A lone tyrosine stands out among the lysines, glutamates and aliphatic residues of a mostly helical patch on the target, a DUF4890 domain-containing protein from Bacteroidota. The binder is an antibody Fv. All structures and binding effects here come from a model, so experiments might tell a different story.

Target sequence: MKKIMILVLVFGTTFGFSQQREQRNEARKAMLQERQNLTAEQKAELSTKKLALQLDLTEAQQKSVYQVQLEMAKTREINMKDRKANADKTDFYHKANTRLDHQMAHQEKMKAILSEKQYALWKENMGKRKRGKAKGIRNNN

Starting design: VH: QVQLVQSGAEVKKPGSSVKVSCKASGGSALFYYGRISWVRQAPGQGLEWMGGIIPILDSVNYAQKFQGRVTITADESTSTAYMELSSLRSEDTAVYYCARGPIEGGLDVWGQGTTVTVSS VL: DIQMTQSPSSVSTSVGDRVTITCRASQDISSNLAWYQQKPGKAPKLLIYDADSLESGVPSRFSGSGSGTDFTLTISTLQPEDFATYYCQQYYYDPWTFGGGTKVDIK

Backbone model:
Amino acid sequence: MKKIMILVLVFGTTFGFSQQREQRNEARKAMLQERQNLTAEQKAELSTKKLALQLDLTEAQQKSVYQVQLEMAKTREINMKDRKANADKTDFYHKANTRLDHQMAHQEKMKAILSEKQYALWKENMGKRKRGKAKGIRNNN
Amino acid sequence: QVQLVQSGAEVKKPGSSVKVSCKASGGSALFYYGRISWVRQAPGQGLEWMGGIIPILDSVNYAQKFQGRVTITADESTSTAYMELSSLRSEDTAVYYCARGPIEGGLDVWGQGTTVTVSS
Amino acid sequence: DIQMTQSPSSVSTSVGDRVTITCRASQDISSNLAWYQQKPGKAPKLLIYDADSLESGVPSRFSGSGSGTDFTLTISTLQPEDFATYYCQQYYYDPWTFGGGTKVDIK
């Protein structure tokens, strides 16, 4: 009985640790699936609210940012379909060039909407790094 | 290399209307996603904001002084904004500028101005 | 509508002088204030936005300060090309409004 209890505690702690890791992995997978189920409109709404909080957007800016974010979300859906339909590994240049062109266009749109102070902060946040705060972007604590 | 190019000078009679165009070149994003404003300046006078449009929203605001007489529109396909002022009076003799900037920010690009003269 | 009161309406001054122009808003406009320079027969040129931020390509002798209702444009060492009319403008409330202007003339 004491040997069985000790064995159960050892296996219980090992099994419990493995079960906690599996539960974290399932929770992460479920969260990713829920985000993939969002409509382009819902993705645009959420990203716009996040930007509004980060940049202190006015009502007019929020409406305009929403349109930009909606365009981006719809473009991402098209690009994902094209990648799945065209599993062409030799087309890396065109895929990369198109992605960079969209990024450049997105920056110009945001520059037209945002004040210069807001735009500078937006670009800094996209770099995922602040001076002396690298953990804020890559913090896996 | 961003420019706003306005239509040419006009001479109008009292009671008529004028429509001034403002074409953006060197970047469609500056036209469509920002704010295009109309600002006038009578001879020897200061600057007067008339109204503005945010083209992506088709959202217009007018100064109360011009409410009912001014119409501001935008054509995305040509990157052109328009300002129409109706029921013209001699006091409407001015240079009319279009200008653009961020939705909330300074007007960082200006057109060359359009002289409108109202005389009988 | 927000009234923007500029002072002085004009100033006679010399190259090398320090010039200070004030702008007072009738209500709190936060820092949503721009300064423009206009020369005769030319469109206005943006100098300062957000009360204190220098527009790209504008010389560092221009500076802005203030928030709320009281704002200042300073030209630290006036140059020959700085003789012009200067306007403040608020963009916090609709409609946007300009100050009456300050003419900076050669003495």

Numbering is sequential along each chain. Binder residues are marked VH or VL, and unmarked residues are the target's. Each trial alters the template, the best design so far. The first template is the starting design, which has no reliably modelled pose.

## Trial 1

Problem: Is a variant with VH Ile103 to Thr, VL Tyr49 to Ala and VL Asp52 to Ser predicted to bind less well than the template?

Solution: Yes, less well. The substitutions make CDR-H3 more polar, remove a framework ring and neutralize a CDR-L2 charge. Neither design docks convincingly, so contacts cannot explain the loss. The template stays.

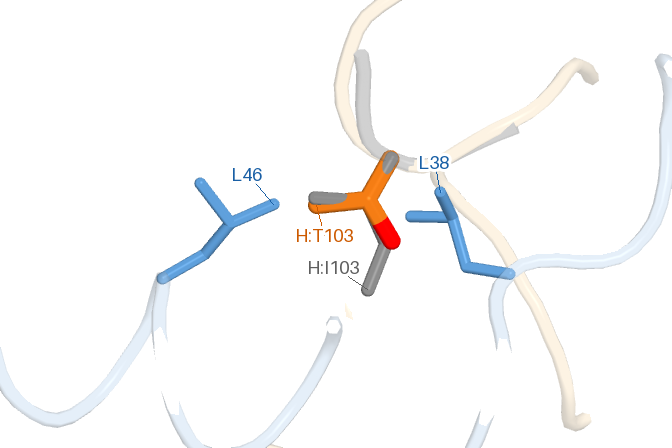
Overlay of VH Ile103 to Thr with target Leu38 and Leu46, showing the old side chain in gray, the new in orange and the target in blue. The close-ups each come from a single predicted structure, whose polar contacts are dashed; a bond that most other predictions lack is treated as absent in the text.

## Trial 2

Problem: Assume VH Tyr33 to Trp, VH Gly34 to Leu and VL Asp50 to Gly are introduced. Is binding predicted to drop?

Solution: Yes, it is predicted to drop. CDR-H1 gains bulk and CDR-L2 loses a charge, but the pose remains too uncertain to suggest a cause. None is kept.

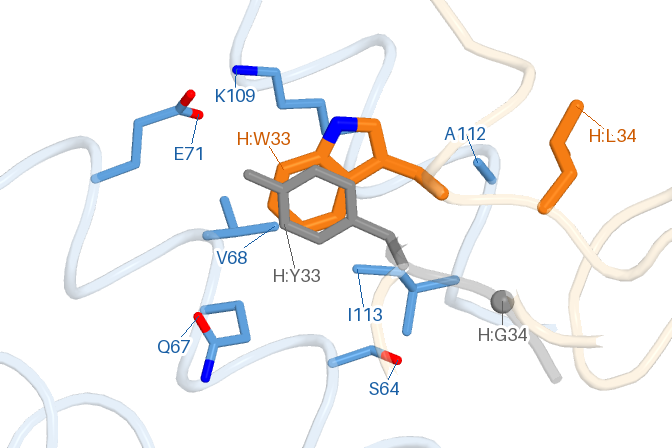
VH Tyr33 to Trp and VH Gly34 to Leu, with target Val68, Glu71, Lys109 and Ile113.

## Trial 3

Problem: Would the VH Ile103 to Val variant be preferred over the template for engaging the target?

Solution: Yes, it is predicted to bind better. A credible pose appears, with VH Val103 of CDR-H3 resting against Ala60, Gln61 and Ile113 and forming backbone-to-backbone hydrogen bonds with Ala112 and Ile113. Valine is one carbon smaller than isoleucine, which may let the main chains approach while preserving hydrophobic contact. This becomes the template.

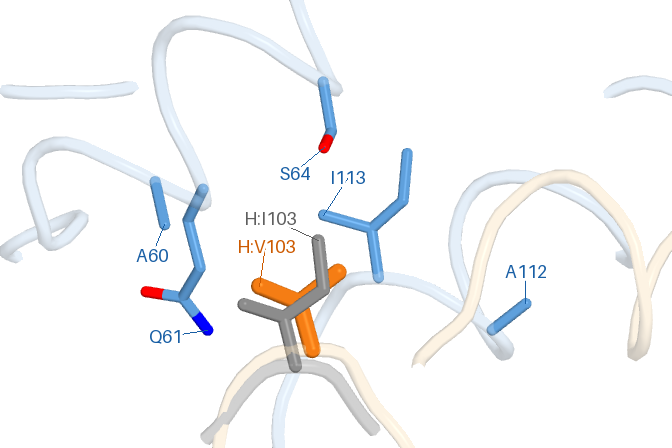
VH Ile103 to Val, with target Ala60, Gln61, Ala112 and Ile113.

## Trial 4

Problem: Does a variant with VH Val60 to Thr, VH Pro102 to Arg and VH Gly105 to Ser bind less well in the model?

Solution: No, it is predicted to bind better. In CDR-H3, VH Pro102 only grazes the stretch from Lys111 to Ser115. The arginine lies against it, hydrogen bonds to the backbone of Lys111, Leu114 and Ser115, and forms a salt bridge with Glu116. Its long, donor-rich side chain plausibly suits exposed carbonyls beside an acid. The other positions make no lasting contact before or after, but their share cannot be separated out. All three carry forward.

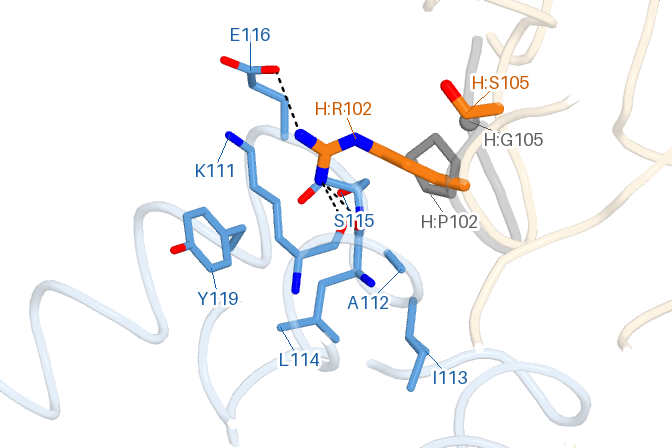
VH Pro102 to Arg and VH Gly105 to Ser, with target Lys111, Leu114, Ser115 and Glu116.

## Trial 5

Problem: Suppose VH Ile56 to Leu and VH Arg102 to Trp are made. Is binding predicted to drop?

Solution: Yes, predicted binding drops sharply. No dependable pose remains. In the template, VH Ile56 of CDR-H2 touches Gln67 while VH Arg102 bonds to the target backbone. A rigid indole may fit poorly in the arginine's place, though the paired change leaves this unproven. Both are discarded.

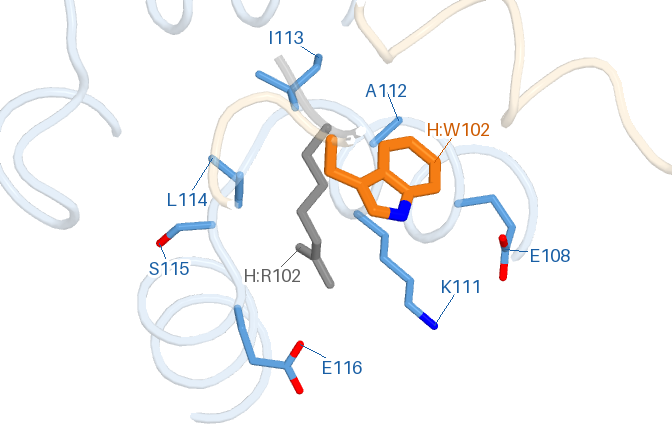
Overlay of VH Arg102 to Trp with target Lys111, Ala112, Ser115 and Glu116.

## Trial 6

Problem: Would a variant with VH Ala29 to Gly and VH Arg102 to Ser be preferred over the template?

Solution: No, the template is predicted to bind far better. The variant has no trustworthy pose. Glycine removes the CDR-H1 methyl that meets Glu108, and serine is too short to mimic arginine. Looser loops could be responsible, through either change. The template stands.

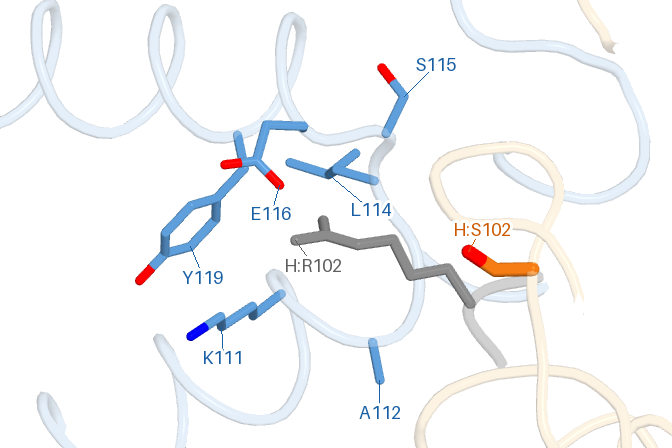
Overlay of VH Arg102 to Ser with target Lys111, Leu114, Ser115 and Glu116.

## Trial 7

Problem: Is a variant with VH Ala29 to Pro, VH Tyr33 to Lys and VH Leu57 to Ala expected to bind less well?

Solution: Yes, far less well, and the modelled pose shifts. VH Tyr33 of CDR-H1 lies against Val68, Glu71 and Lys109 and hydrogen bonds to Glu71, whereas the lysine sits by Lys111, a like charge. VH Pro29 loses touch with Glu108. In CDR-H2, VH Leu57 covers Lys63 and Ser64, but the alanine merely brushes Val68 and Ile113. Lost packing and repulsion probably both contribute. None is retained.

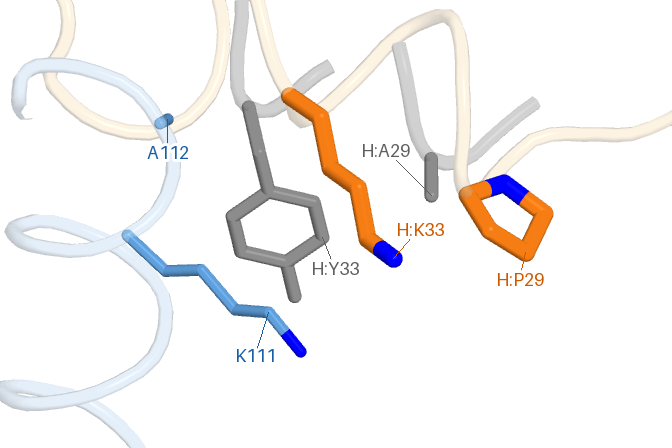
Overlay of VH Tyr33 to Lys and VH Ala29 to Pro with target Lys111 and Ala112.

## Trial 8

Problem: Assume VH Tyr33 to Trp and VH Arg102 to Leu are introduced. Is binding predicted to drop?

Solution: Yes, it is predicted to fall steeply. The model cannot place the binder with confidence. Tryptophan lacks the hydroxyl suited to Glu71, and leucine's side chain cannot hydrogen bond to the target backbone. Either might be the costlier change, and neither is kept.

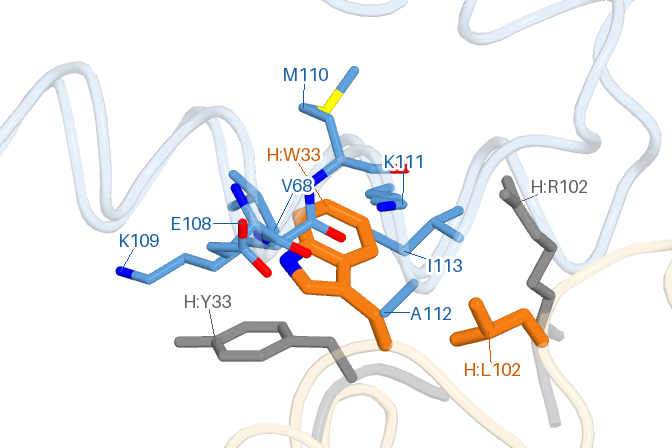
Overlay of VH Arg102 to Leu and VH Tyr33 to Trp with target Val68, Lys109, Lys111 and Ala112.

## Trial 9

Problem: Would a variant with VH Ala29 to Val, VH Ile56 to Leu and VH Glu104 to Asp be preferred?

Solution: Yes, it is predicted to bind better. VH Val29 reaches Lys109 as well as Glu108, and VH Leu56 adds Ser64 to the Gln67 contact. In CDR-H3, the shorter VH Asp104 preserves glutamate's packing and hydrogen bond with Thr58, while VH Arg102 now also leans on Glu116. Broader coverage of the helices may explain the gain, though no substitution is isolated. Leucine's presence here also points suspicion in trial 5 toward the tryptophan. All three join the template.

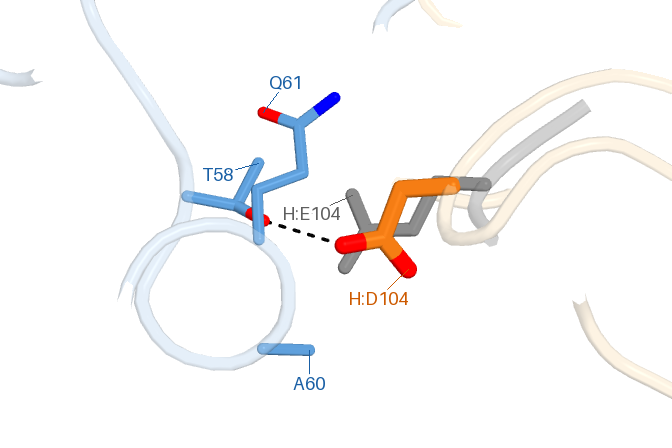
VH Glu104 to Asp, with target Thr58, Ala60 and Gln61.

## Trial 10

Problem: Does the VL Trp96 to Tyr variant bind less well in the model?

Solution: Yes, its predicted binding is weaker. Neither ring at this CDR-L3 position holds a contact with the target, and VH Val103 even gains a backbone hydrogen bond to Gln61, so contacts do not explain the result. The tryptophan stays.

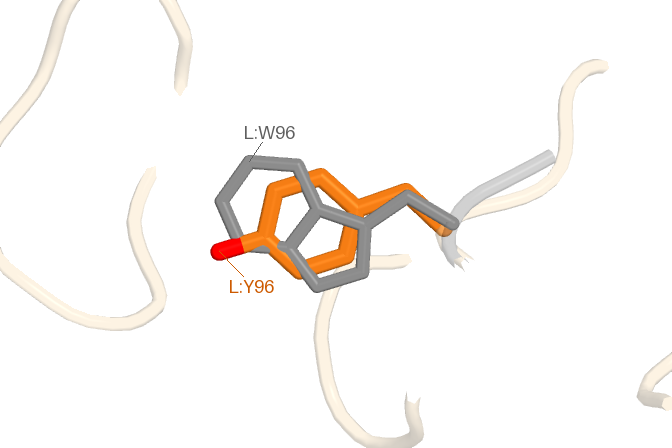
VL Trp96 to Tyr, with no target residue near enough to draw.

## Trial 11

Problem: Suppose VH Arg102 to Pro is made. Is binding predicted to drop?

Solution: No, it is predicted to stay about level. Proline gives up the hydrogen bonds to Leu114 and Ser115 but nestles against both residues. VH Val103 switches its backbone partner from Ala112 to Ile113, and VL Glu55 comes near the like-charged Glu116. Arginine's bonds are therefore dispensable in this template. Proline may compensate by stiffening the loop, which tryptophan, serine and leucine would not do. With no gain, the arginine remains.

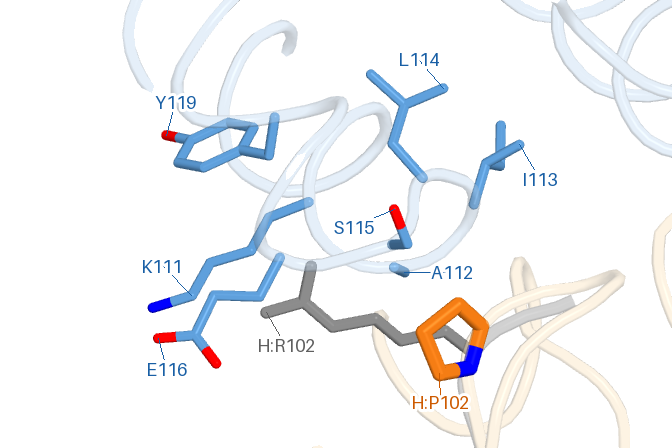
VH Arg102 to Pro, with target Ala112, Leu114, Ser115 and Glu116.

## Trial 12

Problem: Would a variant with VH Leu56 to His and VH Asp104 to Tyr be preferred?

Solution: No, the template is expected to bind much better. The variant lacks a reliable pose. A polar ring replaces the leucine against Ser64 and Gln67, and a bulky one replaces the small acid bonded to Thr58. Either could disturb the fit, and both are dropped.

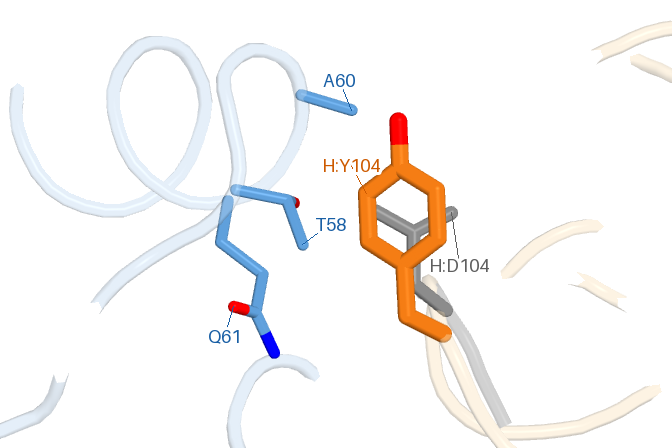
Overlay of VH Asp104 to Tyr with target Thr58, Ala60 and Gln61.

## Trial 13

Problem: Is a variant with VH Leu30 to Ala and VL Asp94 to Thr predicted to bind less well?

Solution: No, better. VH Leu30 of CDR-H1 presses on Ala112, which the alanine only skims. VL position 94, in CDR-L3, makes no sustained contact in either form. The contacts offer no clear reason, though reduced crowding or the loss of a negative charge might help. Both carry forward.

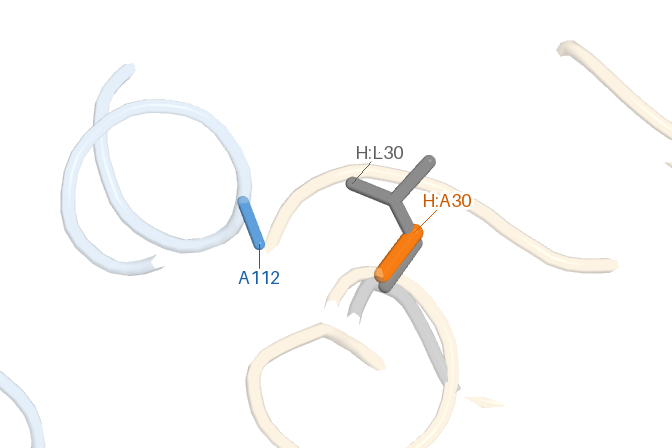
VH Leu30 to Ala, with target Ala112.

## Trial 14

Problem: Assume VH Leu56 to Ala is introduced. Is binding predicted to drop?

Solution: Yes, it is predicted to drop. Leucine spans Ser64 and Gln67, while alanine keeps no stable contact. This single substitution suggests that even a polar helix face rewards an aliphatic side chain long enough to reach it. The leucine stays.

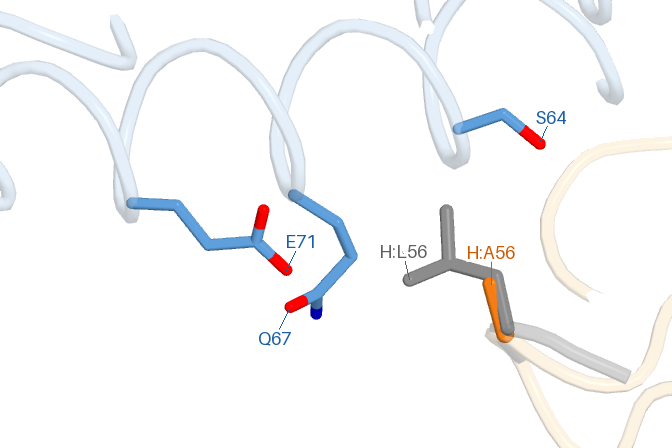
VH Leu56 to Ala, with target Ser64, Gln67 and Glu71.

## Trial 15

Problem: Would the VH Tyr33 to His variant be preferred over the template?

Solution: No, the template is predicted to bind far better. This change alone leaves the pose unresolved. Tyrosine lies against Val68, Lys109 and Ile113 while hydrogen bonding to Glu71, and the smaller, more polar histidine probably cannot do both. The tyrosine is retained.

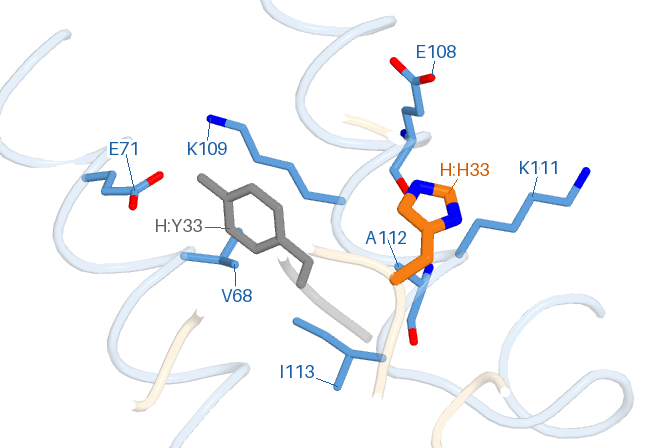
Overlay of VH Tyr33 to His with target Val68, Glu71, Lys109 and Ile113.

## What the target wants

The best design comes from trial 13. It has a confidently modelled interface and is predicted to bind far better than the start.

Final design: VH: QVQLVQSGAEVKKPGSSVKVSCKASGGSVAFYYGRISWVRQAPGQGLEWMGGIIPLLDSTNYAQKFQGRVTITADESTSTAYMELSSLRSEDTAVYYCARGRVDSGLDVWGQGTTVTVSS VL: DIQMTQSPSSVSTSVGDRVTITCRASQDISSNLAWYQQKPGKAPKLLIYDADSLESGVPSRFSGSGSGTDFTLTISTLQPEDFATYYCQQYYYTPWTFGGGTKVDIK

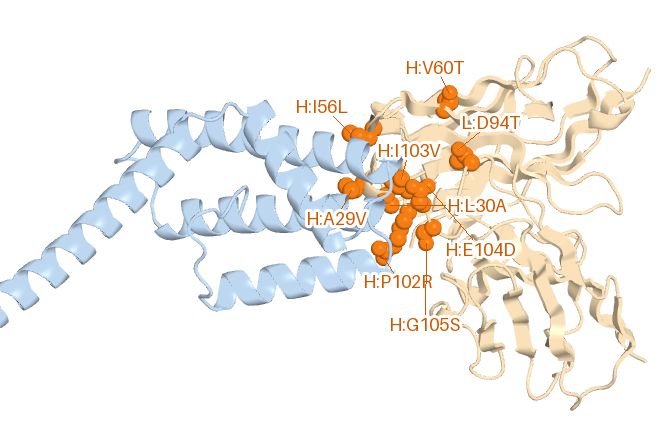
The final complex, with the target pale blue, the binder pale orange and side chains that differ from the start as orange spheres.

The predictions favor an interface carried by VH, with framework residue VL Tyr49 adding a contact to Glu116. The clearest preferences are tyrosine at VH 33, combining hydrophobic packing with a bond to Glu71, and compact valine at VH 103, close to Ala60, Gln61 and Ile113 and backbone-bonded to Ala112. Leucine at VH 56 covers Ser64 and Gln67.

At VH 102, arginine bonds to the target backbone and Glu116 despite the nearby charge of Lys111, but proline does about as well. Less firmly, since they are never tested alone, the predictions favor aliphatic side chains at VH 29 and VH 57, a small one at VH 30, and an acid at VH 104 facing Thr58.

They disfavor histidine at VH 33, alanine at VH 56 and tyrosine at VL 96. Tryptophan or lysine at VH 33, tryptophan, serine or leucine at VH 102, and rings at VH 56 or VH 104 also warrant caution, although each appears only alongside other substitutions.